# Mutating a minibinder against Flavobacterium ParE

The target is the plasmid stabilization system protein ParE from Flavobacterium.

Target sequence: MKEFKLIISRKAENQIEEVFLNYNLISDKVADNFLIQLYNCFNSINKNPTIFQVFKTHFRQVPIKKYPYLVIYSIENKNTIIILSVFHTSRDPSKKLR

Starting binder: DEGRIKKLKEKLDKLIEEAGKKIKKIKDPKILEKAKKLHESMKKIKKFYADLPDGPITADSVMFKLLVQHLGAMLARLDQ

Co-folded model of the target and the binder:
Amino acid sequence: MKEFKLIISRKAENQIEEVFLNYNLISDKVADNFLIQLYNCFNSINKNPTIFQVFKTHFRQVPIKKYPYLVIYSIENKNTIIILSVFHTSRDPSKKLR
Amino acid sequence: DEGRIKKLKEKLDKLIEEAGKKIKKIKDPKILEKAKKLHESMKKIKKFYADLPDGPITADSVMFKLLVQHLGAMLARLDQ
Repeated sequence: MKEFKLIISRKAENQIEEVFLNYNLISDKVADNFLIQLYNCFNSINKNPTIFQVFKTHFRQVPIKKYPYLVIYSIENKNTIIILSVFHTSRDPSKKLR
Repeated sequence: DEGRIKKLKEKLDKLIEEAGKKIKKIKDPKILEKAKKLHESMKKIKKFYADLPDGPITADSVMFKLLVQHLGAMLARLDQ
């Protein structure tokens, strides 16, 4: 993560941990691929933070490839991105920031 | 969250030690090969994150935490 400091909110960290633990119960391979795709997602945000879909004016969303989750983030300044939430795509969209 | 990364590094060190002890006791060659690969992965991850500082929760710190948790789970399930 070289161009931006990606700060993970406590909520987003808890969501990521819950998702990872659930996949780890299914299989090591599913959990491994989730970590790979999550890392790739963070790198994509850091590399090109303005290219992903805008949500509610200042928030952006990016899917985690092959998994039913969106990463919700905001660009706080030229050096800082905050990862706000990791949201399951089948849930009510109004809960993306809850 | 003071000391969060320090505690994760300590946990990884304990996992590396535990894996080393298990390797000395494993008789099944398939399980032994898995244990050795896991042990090497733990050492590589330790080296990769050696300079990760304590501080705010960053993407790197979350990735490190998840990896330490994953390695622990794999060590616990080594013979399954």

All structures and binding changes here come from computer modelling, and none has been measured.

## Step 1: L67F

What does L67F do in the binder's third helix?

Prediction: It is predicted to strengthen binding. L67 only grazes target L35, whereas F67 rests against it, probably because the larger ring reaches further. This design becomes the template, the running best on which mutations are made.

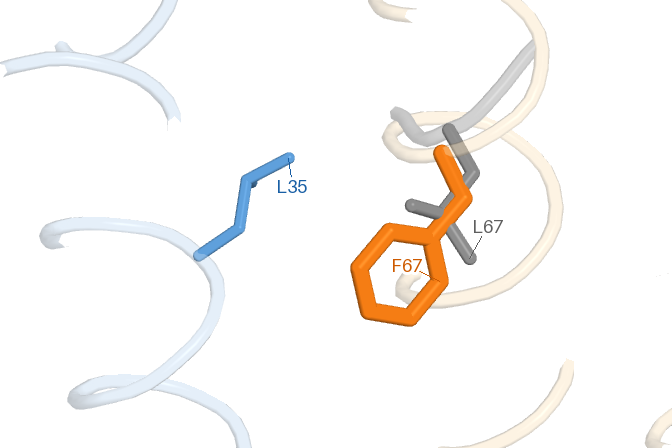
L67F near target L35, with the old side chain gray, the new one orange and the target blue. Each close-up shows one of several predicted models, with close polar atoms joined by dashes; the description keeps to bonds found in a majority of the models.

## Step 2: M63V+K65R+L66M+Q69H

How does helix 3 respond to M63V+K65R+L66M+Q69H?

Prediction: The effect is strongly negative, and the template stays. In the template, M63 contacts target L35, L38, Y39 and F42, binder L66 contacts target I16, E17, F20 and L35, and binder K65 pairs with target E13 and E17. The variant cannot be placed reliably, and no single mutation can be blamed.

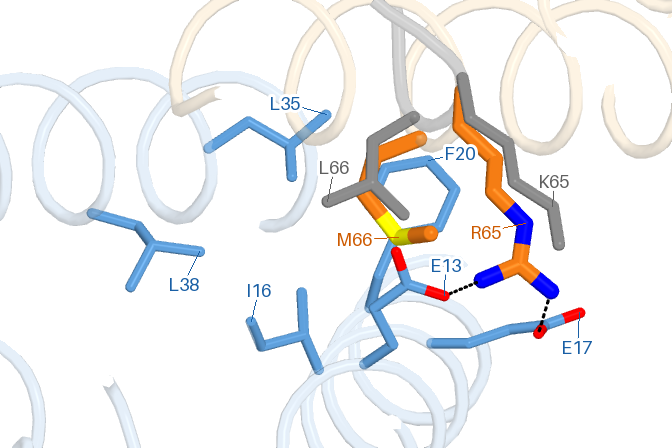
L66M and K65R near target E13, I16, E17, F20 and L35.

## Step 3: I57P

What follows from I57P, in the loop before helix 3?

Prediction: Modelled binding is essentially unchanged, so I57 stays. Proline gives up packing against target I8 and E13 but keeps the backbone hydrogen bond to I8, suggesting that this side-chain packing is dispensable.

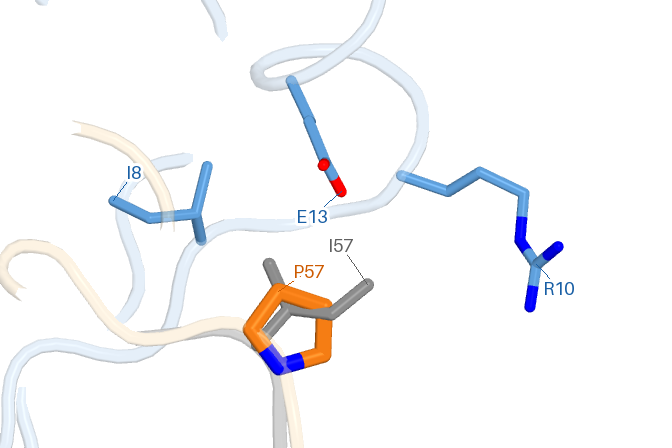
I57P beside target I8, R10 and E13.

## Step 4: A59R+Q69Y

How does the helix 3 pair A59R+Q69Y fare?

Prediction: It is far inferior by the score and is dropped. R59 hydrogen-bonds to target N43, and binder Y69 to target E17, but position 59 loses its packing and backbone hydrogen bond with target L6. That loss may outweigh the gains, though neither mutation is tested alone.

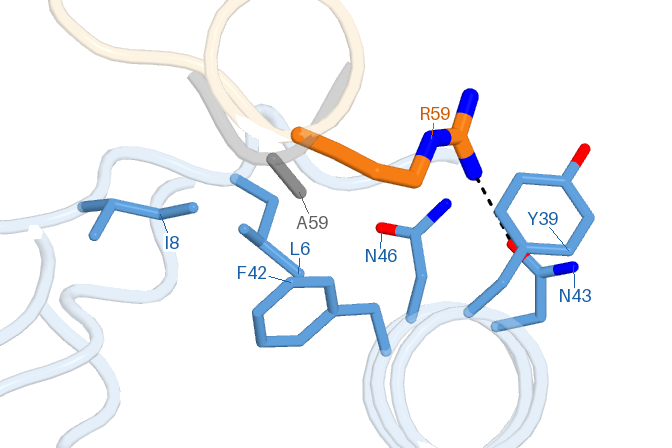
A59R among target L6, I8, F42 and N43.

## Step 5: P56L+I57L+D60E+R77Y

What happens when P56L+I57L+D60E+R77Y alters both the loop and helix 3?

Prediction: The set is predicted to diminish binding greatly and is discarded. Tyrosine loses R77's hydrogen bond to target N24 and salt bridge to target D28, while binder position 56 lets go of target I7. Either change could contribute.

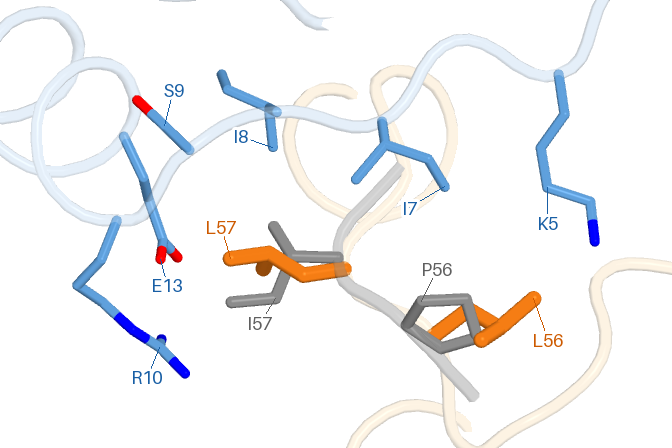
I57L and P56L near target K5, I7, I8 and R10.

## Step 6: R77L

What does R77L do alone, near the end of helix 3?

Prediction: It is predicted to weaken binding sharply, so R77 remains. Leucine holds neither target N24 nor D28, and new hydrogen bonds elsewhere, to target E17 and D32, do not compensate. This polar patch appears to favor a long, positively charged partner.

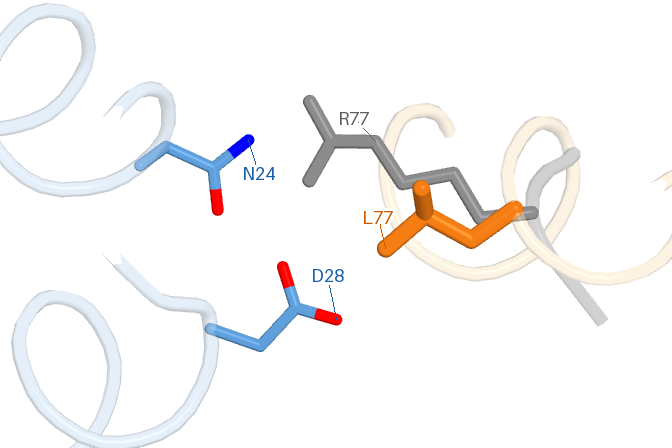
R77L opposite target N24 and D28.

## Step 7: F48Y

Does adding a hydroxyl through F48Y matter in helix 2?

Prediction: The effect is neutral, and the template keeps F48. Packing against target Y39 gives way to a hydrogen bond with the same residue, apparently an even trade.

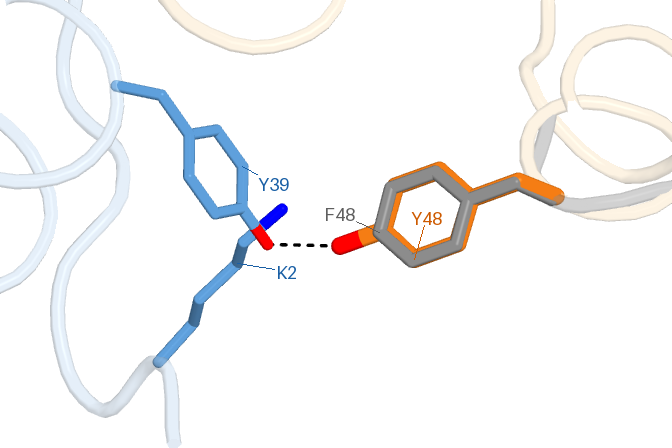
F48Y with target K2 and Y39.

## Step 8: M74Y

How does M74Y, which adds a ring to helix 3, compare with the template?

Prediction: By the score it is far inferior, and it is rejected. Both side chains merely brush target D28. Binder R77 loses its hydrogen bond to target N24, hinting that the ring disturbs its neighbor, but the contacts do not fully explain so large a drop.

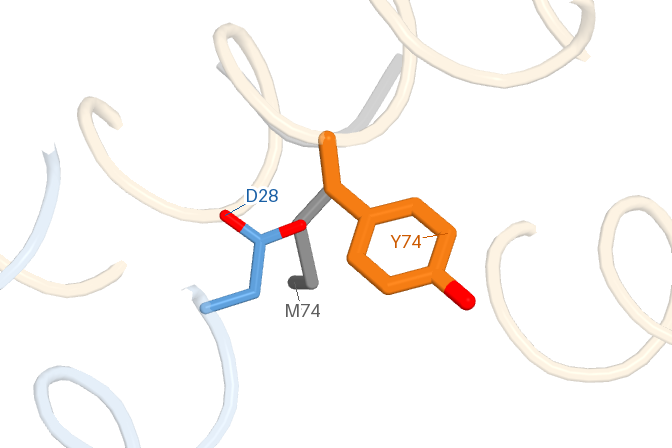
M74Y next to target D28.

## Step 9: I57T+M63Q+A73R+R77E

What comes of I57T+M63Q+A73R+R77E, spanning the loop and helix 3?

Prediction: The effect is strongly negative, and nothing is kept. No reliable bound arrangement emerges. Plausibly, Q63 is too polar for the patch around target L35 and F42, and binder E77 repels target D28, but their effects cannot be separated here.

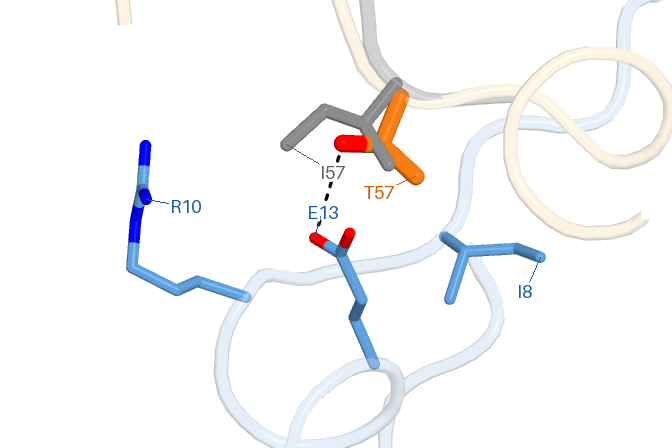
I57T near target I8, R10 and E13.

## Step 10: A59W

What does the bulk of A59W do at the start of helix 3?

Prediction: It is predicted to diminish binding greatly, so alanine stays. Tryptophan keeps alanine's contacts with target L6 and F42 and adds I8, Y39 and N43, but the binder loop loses packing against target I7, I8 and E13. Together with the arginine variant, this suggests that a large residue here unsettles the fit along the target strand.

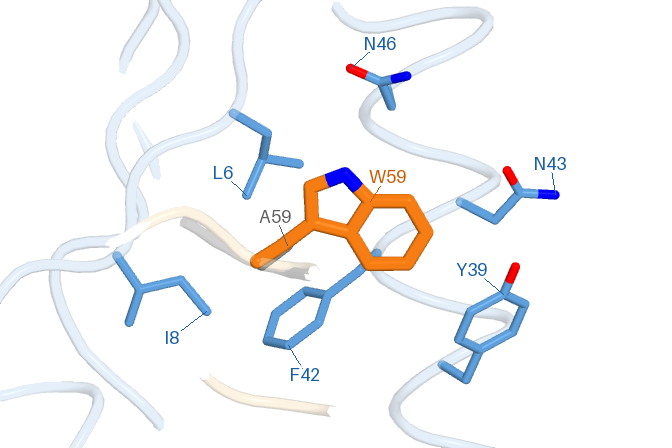
A59W among target L6, I8, Y39, F42 and N43.

## Step 11: L71N

Does the polar swap L71N in helix 3 change anything?

Prediction: Expected binding stays about level, and L71 is retained. Neither residue touches the target consistently, which probably explains the tolerance despite some packing shifts elsewhere.

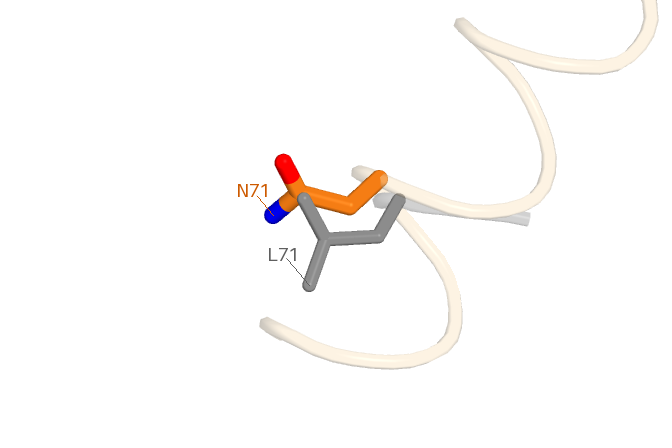
L71N, with no target residue close enough to show.

## Step 12: I57K

What happens when I57K puts a positive charge in the loop?

Prediction: The variant roughly ties with the template and is not adopted. K57 keeps the backbone bond to target I8 and forms a salt bridge with target E13, but binder R4 loses its own bridge to E13. One charge pair seems simply to replace another.

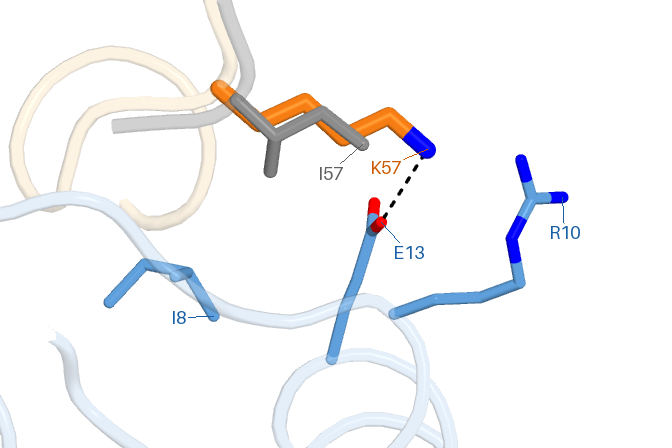
I57K beside target I8, R10 and E13.

## Step 13: M63E

How does helix 3 take the negative charge of M63E?

Prediction: The mutation is predicted to weaken binding severely, so M63 stays. Methionine lies against target L35, L38, Y39 and F42, while glutamate yields no dependable complex. The likely cause is the cost of stripping water from a charge to bury it on a hydrophobic surface.

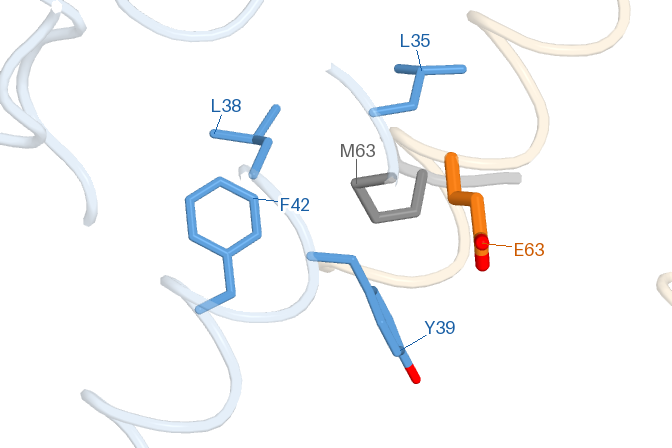
M63E facing target L35, L38, Y39 and F42.

## Step 14: R4Y+Y49Q+I57F+H70S

What results from R4Y+Y49Q+I57F+H70S, spread over all three helices and the loop?

Prediction: The design is far inferior by the score and is set aside. Position 4 loses its salt bridge to target E13. Binder S70 still touches target F20 and hydrogen-bonds to D32, but lacks histidine's packing against D28 and L35. The loop also sheds packing, so the cost may be shared.

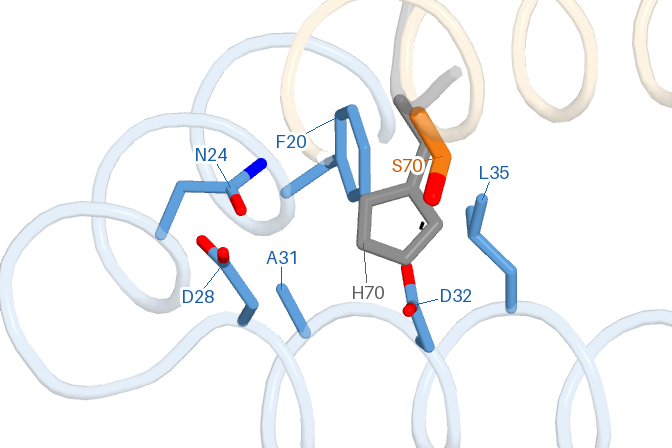
H70S near target F20, D28, D32 and L35.

## Step 15: P56E+I57V

What do the adjacent loop mutations P56E+I57V do?

Prediction: They are predicted to boost binding, and both enter the template. E56 keeps the contact with target I7 and adds a salt bridge to target K5. Binder V57 retains only the backbone bond to target I8, and binder M74 now meets target D28. The new charge pair may help, though neither mutation is isolated.

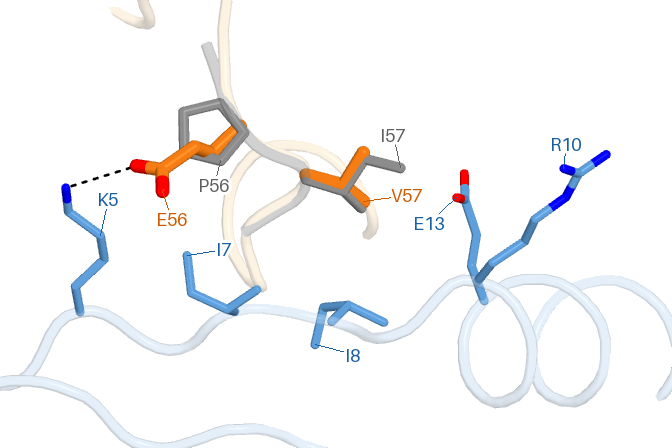
I57V and P56E alongside target K5, I7, I8 and E13.

## Step 16: R77Q

How does R77Q, polar but uncharged, perform in helix 3?

Prediction: The effect is negative, and arginine is kept. The salt bridge to target D28 becomes a hydrogen bond, and binder M74 loses its contact with D28. As with leucine, the missing positive charge seems to matter.

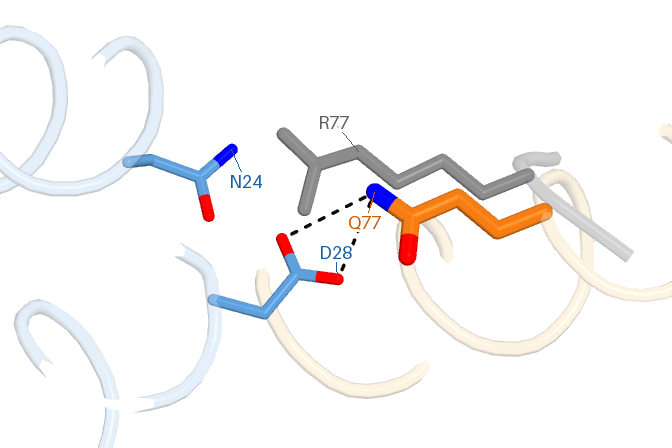
R77Q opposite target N24 and D28.

## Step 17: A73F

What follows when A73F enlarges a small helix 3 residue?

Prediction: The variant is superior by the score and becomes the template. Alanine scarcely reaches target N24, whereas phenylalanine lies against target F20, L21 and N24. The ring likely covers hydrophobic surface that alanine leaves open.

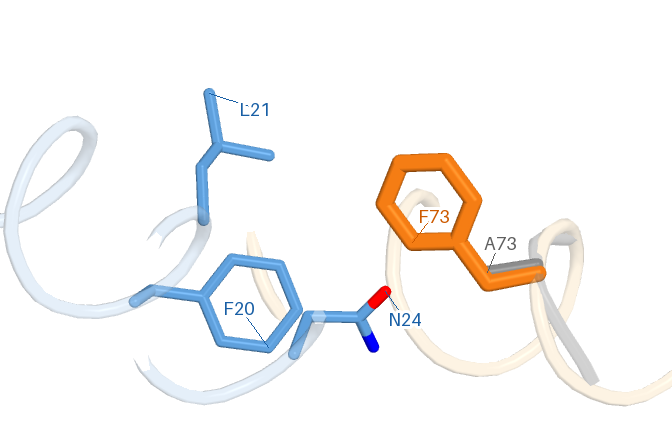
A73F with target F20, L21 and N24.

## Step 18: D54E+Q69M+H70N+M74K

How does D54E+Q69M+H70N+M74K, in the loop and helix 3, compare?

Prediction: The set is predicted to strengthen binding, and all four mutations join the template. Position 69 trades a hydrogen bond to target E17 for packing against target F20 and L21. Binder N70 keeps touching target F20 and L35, leaves D28 and hydrogen-bonds to D32. Position 74 exchanges packing against target D28 for a salt bridge to D32, while position 54 still makes no lasting contact. The helix seems better matched to both hydrophobic and acidic surface, but the credit belongs to the group.

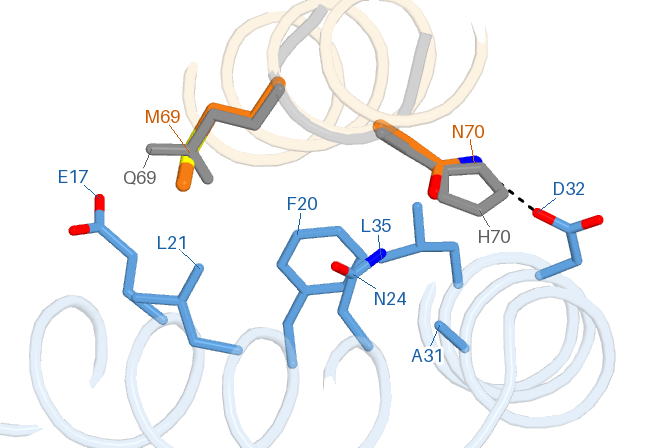
H70N and Q69M near target E17, F20, L21, D32 and L35.

## Step 19: F67Y

What does the added hydroxyl of F67Y do in helix 3?

Prediction: Computed binding is about the same, so F67 stays. Both rings rest against target L35, and the hydroxyl finds no new partner on the target.

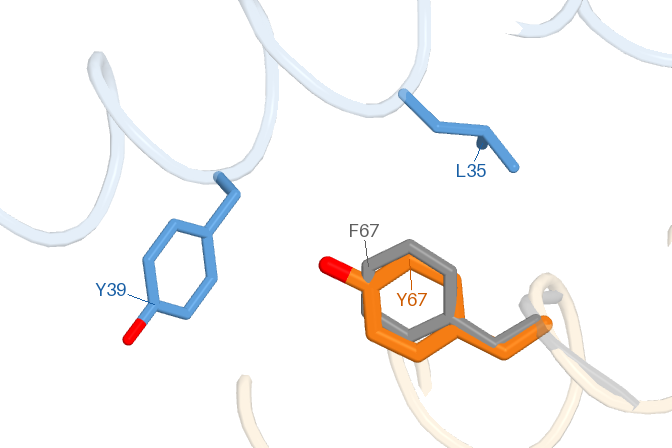
F67Y beside target L35 and Y39.

## The resulting design

The overall best is the template from step 18, carrying D54E+P56E+I57V+L67F+Q69M+H70N+A73F+M74K. It is far superior to the starting binder by the score, and its interface is modelled with confidence.

Final binder: DEGRIKKLKEKLDKLIEEAGKKIKKIKDPKILEKAKKLHESMKKIKKFYADLPEGEVTADSVMFKLFVMNLGFKLARLDQ

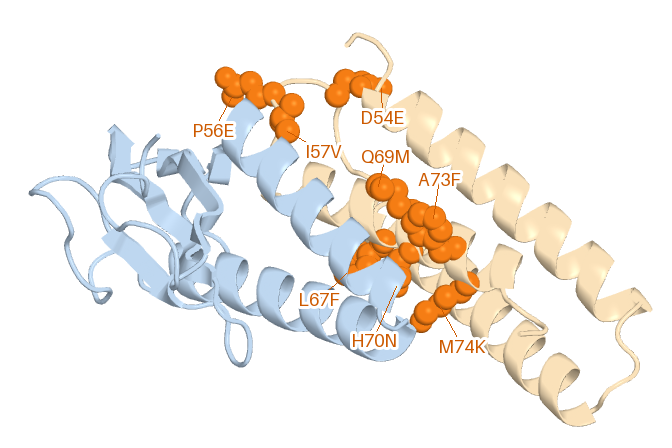
The final complex, with the target pale blue, the binder pale orange and side chains that differ from the start as orange spheres.

## What this target wants from a binder

The predictions favor a hydrophobic face along helix 3. Binder M63 covers target L35, L38, Y39 and F42, flanked by binder L66 and an aromatic ring at 67. Binder F73 and M69 extend this face over target F20 and L21, although M69 is tested only in a group.

Around that face, they favor complementary polar groups. The clearest case is binder R77 at target N24 and D28. Binder R4 and K65 meet target E13, with K65 also reaching E17, while binder N70 and K74 meet target D32 and binder E56 meets target K5.

Binder positions 57 and 59 hold target I8 and L6 through backbone hydrogen bonds. Position 57 accepts varied side chains, whereas 59 appears to need a small one. The predictions argue against bulk at 59, a negative charge at 63, tyrosine at 74 and removing the positive charge at 77.